Researcher: The binder covers a mostly helical surface, with both nonpolar and charged patches, on a helix-turn-helix domain-containing protein from Actinomycetes.

Target: MLPVLIRDSHRPLEDPDLKVAVADAMADSNTTAGGQRAASALAAWVAQYTGPPQTMALTANRMEDVVASDRSILRVDQLARRLDLSIRSLQRLSERYIGLPPLAVIRRYRLQEAAQRLREDPSVTVAQVAAELDYADHAHLTADFRRVLGLSPSRYRQQTISDRQALSDR

Starting 64-residue minibinder, our initial baseline: SDEKVRKIIKEFASNYLPILKKLKEEGKTEELEEMKKQLEEFIKEIRKYGFSAGIRITLPFILI

Predicted starting complex, target first:
Amino acid sequence: MLPVLIRDSHRPLEDPDLKVAVADAMADSNTTAGGQRAASALAAWVAQYTGPPQTMALTANRMEDVVASDRSILRVDQLARRLDLSIRSLQRLSERYIGLPPLAVIRRYRLQEAAQRLREDPSVTVAQVAAELDYADHAHLTADFRRVLGLSPSRYRQQTISDRQALSDR
Amino acid sequence: SDEKVRKIIKEFASNYLPILKKLKEEGKTEELEEMKKQLEEFIKEIRKYGFSAGIRITLPFILI
């Protein structure tokens, strides 16, 4: 047992029992079983030690749902109108609950779509993906891809092709 | 506070990334996809308490 396991009735957010339980589960030699136990322990902790969700937290969920489901949303003003928020309120919401400005949230969702498209269809070109997702051109998609994923789209695709070839040898 | 809870959750989710990358490098595709599914299910579970926002896009594990 860790020496810091002494608790009071108010259960501070730095709960050492939770940290030990998650760490023990993540150290399991059976990686998938360990991961499941860690995830379950943390979810149970959240359920037990938090109150009902605040309206603003649920609005942040809706913000992400809108961005993820509607590819036509490319600008902050569009998103703000869709959520019936001022741009200032949307900026505060996004910074507080997501940790990114709203424009960055929009761009990261489009980037995930681009990466999934490249992974799923090896024959599609980077230029085609940029056009499908309303990037101005190939170069703009490439810049964002490098910034977020650390690889060019071409390198990402090449790595995915290599992974598929490895799997076919099973 | 809620902010500390979000920090703990994001730290937990970020610890998945090196594990997923190792599984991918080792060619353990079934384990990789199972762990990605576990993280997706976790995010769905904590969503109803208001703590899931931003995890998928700050930690793009689905792309691994």

Modeller: Every structure and binding effect here is computed, with no experimental test behind it.

Researcher: What happens with Ser1 to Val at the binder's tip and Tyr16 to Gln in helix 1?

Modeller: Predicted binding is reduced, so the baseline stays. Tyr16 lies against target Met26 and hydrogen-bonds to the Gly35 backbone, whereas glutamine only grazes that area. Val1 adds little contact, so the missing ring may be responsible.

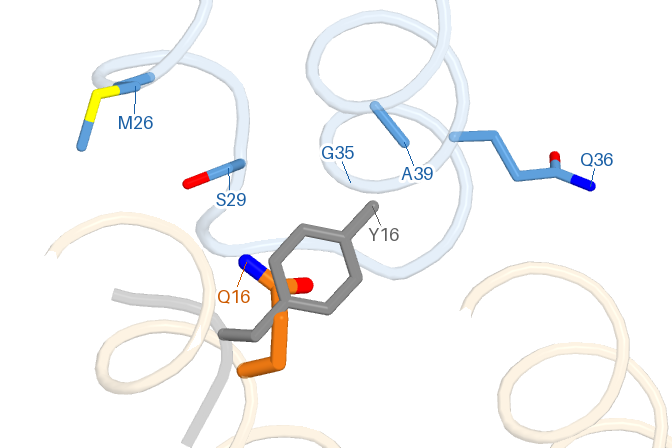
Tyr16 to Gln near target Met26 and Gly35, with the old side chain gray, the new orange and target residues blue. Only one of the repeated predictions is pictured each time, with dashes for its possible hydrogen bonds; some don't hold up in repeat predictions, and the text doesn't count them.

Researcher: Ala53 to Asp in the loop before helix 3, and Pro60 to Met within that helix?

Modeller: Predicted binding is improved, and both enter the baseline. Asp53 forms a backbone-to-backbone hydrogen bond with target Tyr97. Met60 reaches target Tyr109 and Gln112, where proline had no steady contact, and methionine generally suits a helix better. Either mutation could supply the gain.

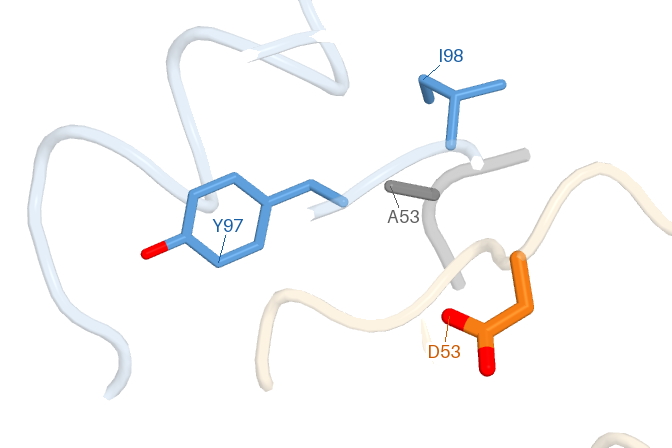
Ala53 to Asp near target Tyr97 and Ile98, with the old binder superimposed on the new pose.

Researcher: Ile8 to Leu in helix 1, with Ser52 to Asn in the loop?

Modeller: This mutant has improved predicted binding and becomes the baseline. Leu8 keeps target Trp45 and exchanges Leu18 for Lys19. Where serine bonded to the target's Tyr97 backbone, Asn52 hydrogen-bonds to Asn61 and Glu64 and rests against Ile98. Its longer amide may bridge that polar patch better, though the two effects aren't separated.

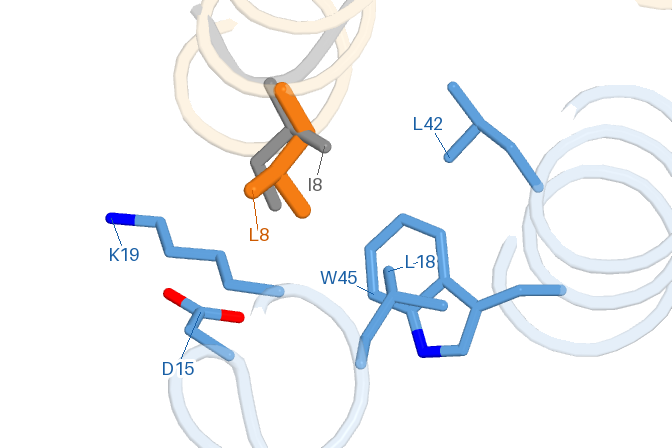
Ile8 to Leu among target Leu18, Lys19 and Trp45.

Researcher: Leu20 to Met in helix 1 and Tyr49 to Lys in helix 2?

Modeller: They reduce predicted binding and are dropped. Binder position 20 has no steady contact either way. The binder's Tyr49 covers target Val46 and Ala47; lysine loses Ala47 while bonding to the Thr50 backbone. A ring probably suits that nonpolar patch better.

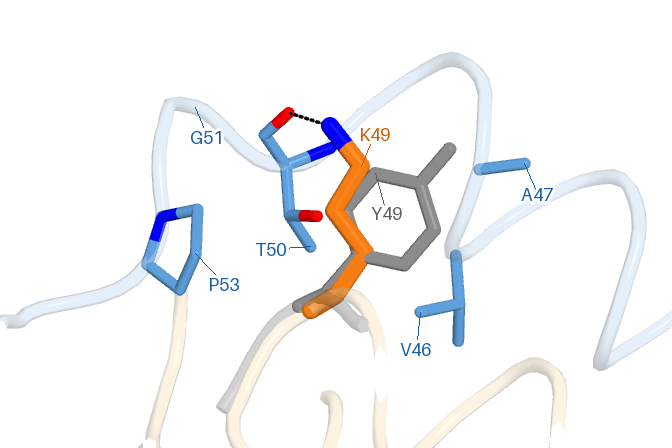
Tyr49 to Lys beside target Val46, Ala47 and Thr50.

Researcher: What about combining Tyr16 to Gln with Tyr49 to Lys?

Modeller: Predicted binding is again reduced. Gln16 loses target Met26 and scarcely reaches Gly35. Lys49 retains both target Val46 and Ala47 here, so losing Ala47 cannot be a general explanation for the lysine mutants.

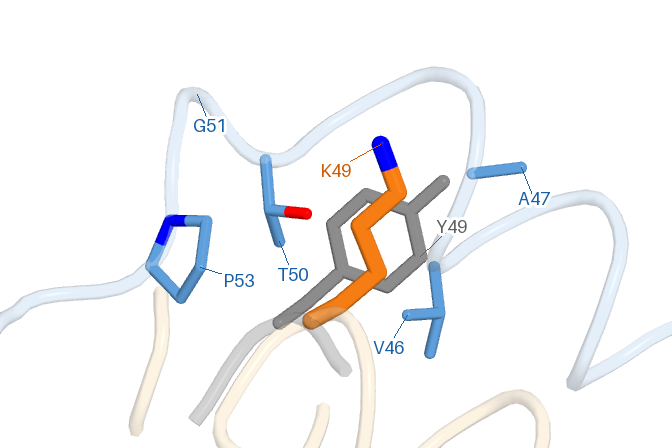
Tyr49 to Lys with target Val46, Ala47 and Pro53.

Researcher: And Tyr16 to Gln with Gln38 to Thr in helix 2?

Modeller: That pair reduces predicted binding too. Position 16 again gives up target Met26. Gln38 hydrogen-bonds to the target backbone at Thr32 and Gln36; threonine still touches Gln36 but seems too short for those bonds.

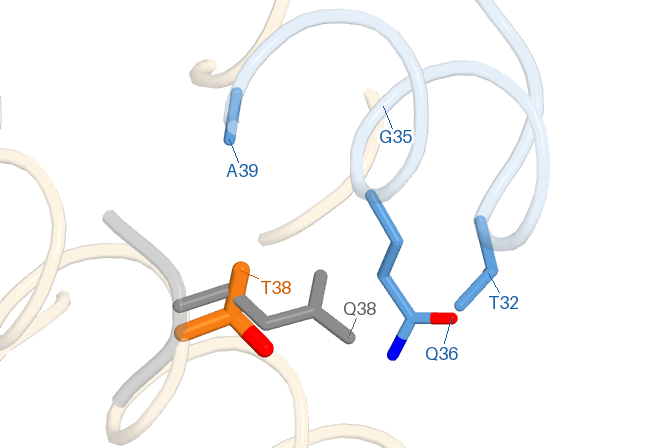
Gln38 to Thr near target Thr32 and Gln36.

Researcher: Asn15 to Lys in helix 1, plus Phe61 to Leu in helix 3?

Modeller: Predicted binding is essentially unchanged, and the baseline stays. Asn15 only brushes target Met26, while lysine bonds to the backbone there and at Asp28. Leu61 keeps target Arg108 and Val148 but loses the ring's contacts with Leu111 and Leu149. These effects may cancel, or both may be small.

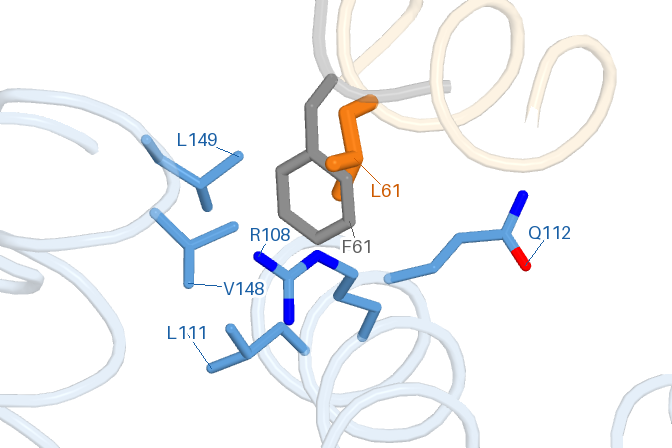
Phe61 to Leu among target Arg108, Leu111, Val148 and Leu149.

Researcher: Suppose Phe61 to Leu comes with Glu34 to Lys in helix 2?

Modeller: This leaves predicted binding about unchanged, and neither is kept. Lys34 touches target Thr32 just as glutamate does, and Leu61 sheds the same contacts as before. Both positions appear to have some latitude.

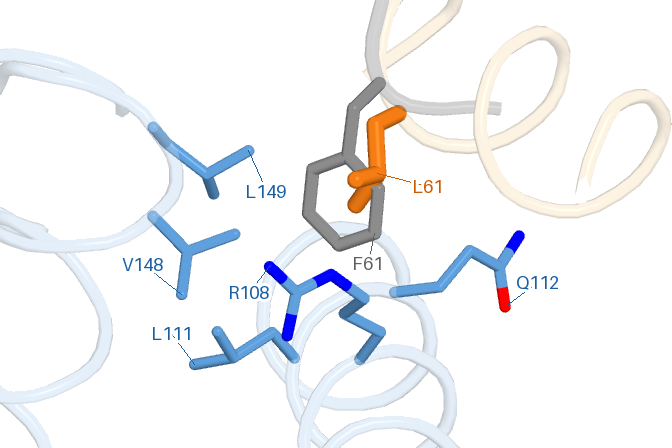
Phe61 to Leu beside target Arg108, Gln112 and Val148.

Researcher: Glu34 to Lys with its neighbour, Met35 to Thr?

Modeller: Here predicted binding is reduced. Met35 lies across target Thr31 and Thr32, whereas threonine hardly reaches Thr32, and Lys34 loses steady contact. Since Lys34 was tolerated in the previous mutant, the shorter, branched side chain at 35 is the likelier cause.

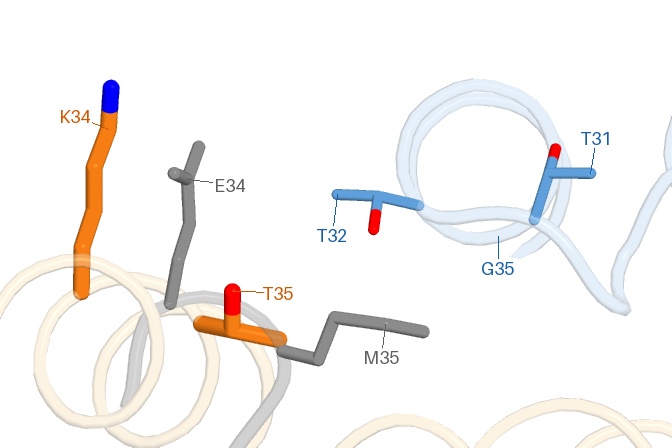
Met35 to Thr and Glu34 to Lys near target Thr31 and Thr32.

Researcher: Lys48 to Glu in helix 2 and Ile57 to Gln in helix 3?

Modeller: Predicted binding is greatly reduced. Position 48 skims the target either way. Ile57 nestles among target Leu100, Val105, Arg108 and Tyr109; glutamine keeps only Leu100 and hydrogen-bonds to Glu64. That bond probably cannot repay the lost hydrophobic packing.

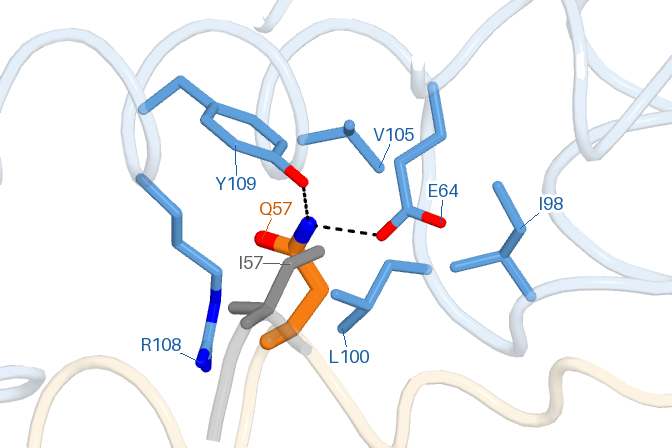
Ile57 to Gln among target Glu64, Leu100, Val105 and Tyr109.

Researcher: Glu26 to Trp in helix 1, with Gly54 to Gln in the loop?

Modeller: The mutant shows reduced predicted binding, which the local contacts don't explain. Position 26 has no steady partner before or after, and Gln54 keeps glycine's backbone bond to target Ile98 while adding another bond there and touching Leu100. The loop may need glycine's flexibility.

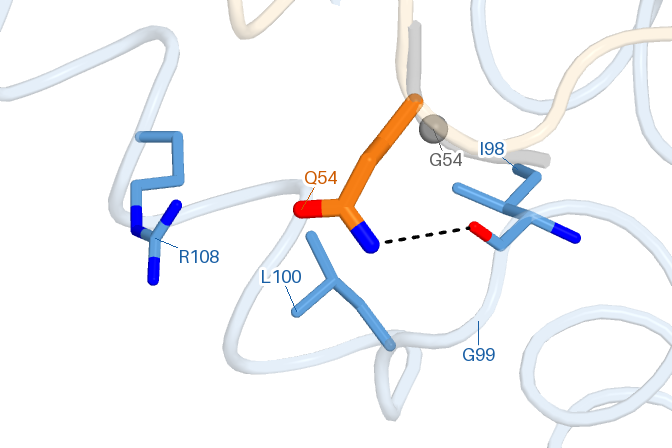
Gly54 to Gln beside target Ile98 and Leu100.

Researcher: Lys4 to Glu in helix 1, and Tyr49 to Leu?

Modeller: Together they reduce predicted binding. Lys4 forms a salt bridge with target Asp15; glutamate loses it and approaches the like charge of target Glu14. Leu49 preserves the contacts with target Val46 and Ala47, so the charge reversal looks more responsible.

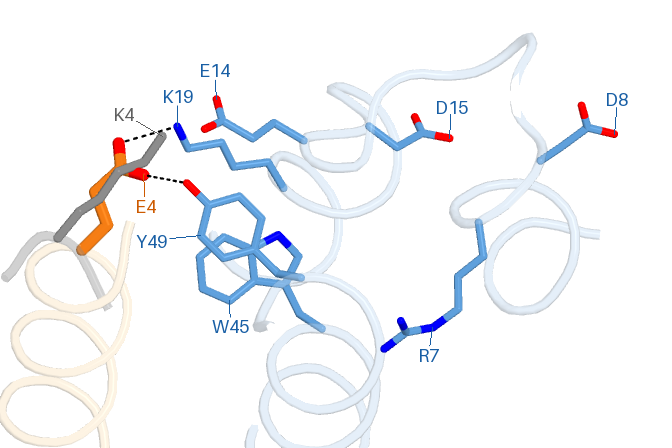
Lys4 to Glu near target Glu14, Asp15 and Tyr49.

Researcher: Glu34 to Asn and Phe42 to Trp, both in helix 2?

Modeller: Predicted binding is sharply reduced. Phe42 fits against target Ala39, Leu42 and Ala43, and tryptophan loses Ala43. Asn34 leaves target Thr32, and binder Lys4 loses its salt bridge. The larger ring may disturb how the helices sit, though its effect isn't isolated.

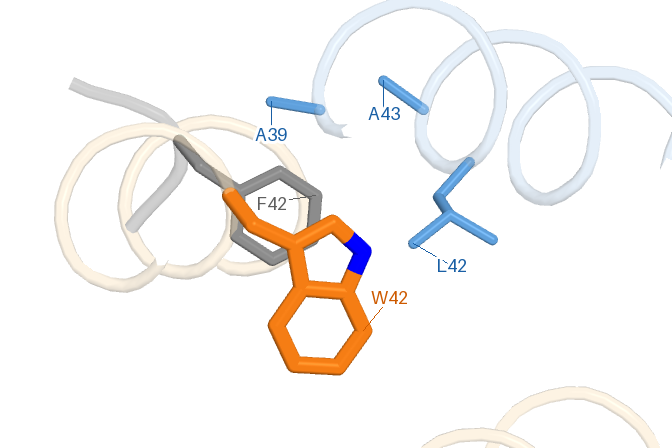
Phe42 to Trp against target Ala39, Leu42 and Ala43.

Researcher: Leu8 to Glu, with Arg56 to Glu in helix 3?

Modeller: The result is reduced predicted binding, with a shifted pose. Glu8 stays against target Trp45 and turns the Lys19 contact into a salt bridge. Position 56 loses its bridge to target Asp65 and all steady contact, plausibly because two acids repel.

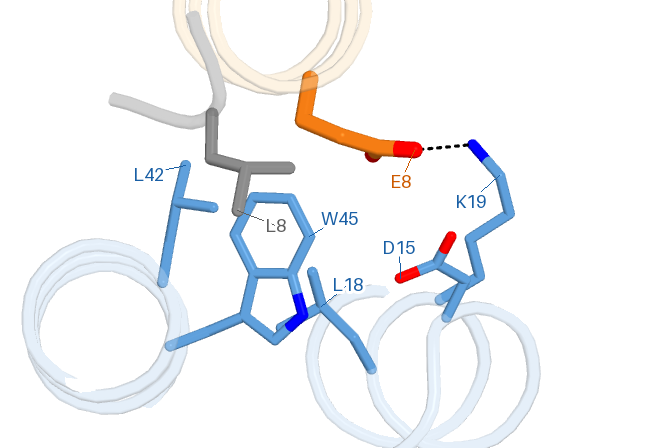
Leu8 to Glu among target Leu18, Lys19 and Trp45.

Researcher: Phe12 to Met in helix 1, with Glu34 to Leu?

Modeller: Predicted binding is reduced, and the binder shifts. Phe12 covers target Ala38, Ala39 and Leu42, while methionine finds no lasting contact. Position 34 moves from target Thr32 to Asn30. A flexible chain may be a poor substitute for the flat ring.

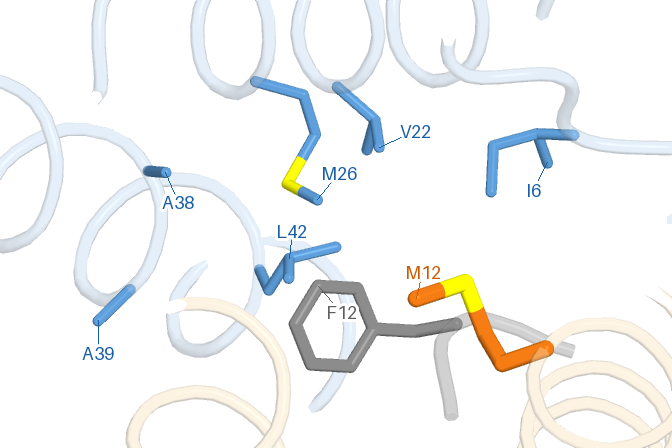
Phe12 to Met near target Ala38, Ala39 and Leu42.

Researcher: Arg47 to Trp in helix 2, plus Ile57 to Phe?

Modeller: Predicted binding is greatly reduced, and the binder cannot be placed reliably, so its new contacts are unknown. Arg47 hydrogen-bonds to target Asn61 and forms salt bridges with Glu64 and Asp65. Tryptophan lacks that charge, and phenylalanine may crowd the site Ile57 fills.

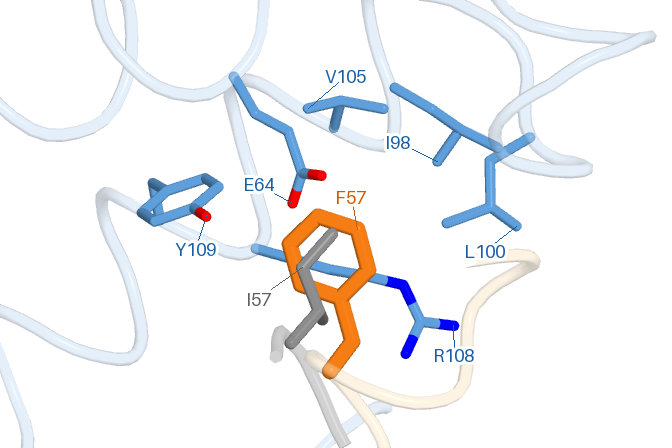
Ile57 to Phe with target Leu100, Val105, Arg108 and Tyr109.

Researcher: Which design is best overall?

Modeller: The baseline carrying Ile8 to Leu, Ser52 to Asn, Ala53 to Asp and Pro60 to Met. Its predicted binding is greatly improved over the start, and its interface is modelled confidently.

Its sequence: SDEKVRKLIKEFASNYLPILKKLKEEGKTEELEEMKKQLEEFIKEIRKYGFNDGIRITLMFILI

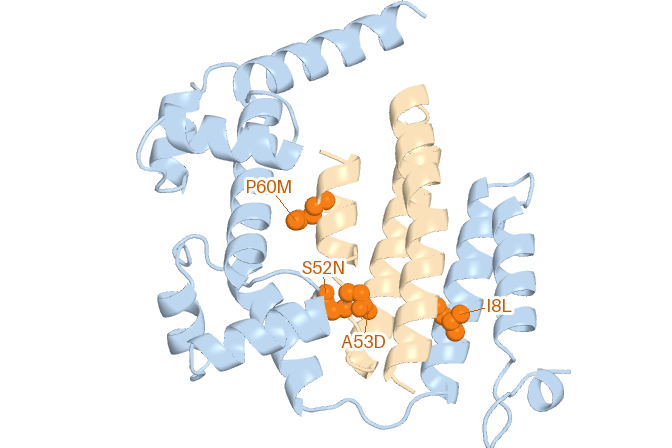
The final complex, with the target pale blue, the binder pale orange and side chains differing from the start as orange spheres.

Researcher: What does this target want from a binder?

Modeller: Mutations come in pairs, so individual roles are inferred. The predictions favor binder rings at Phe12, Tyr16, Phe42 and probably Tyr49 along the target's nonpolar helical surface, supported by Leu8 and Met35. In helix 3, they favor hydrophobic Ile57 and Met60, with leucine tolerated at 61.

They also favor positive binder residues facing target acids: Lys4 by Asp15, Arg47 by Glu64 and Asp65, and Arg56 by Asp65. The binder's Gln38 and Asn52 supply hydrogen-bonding amides, while Asp53 and Gly54 pair with the target's backbone. The predictions disfavor acids at binder positions 4 and 56, shorter side chains at 35 and 38, extra bulk at 42 and 54, and a polar or aromatic replacement for Ile57.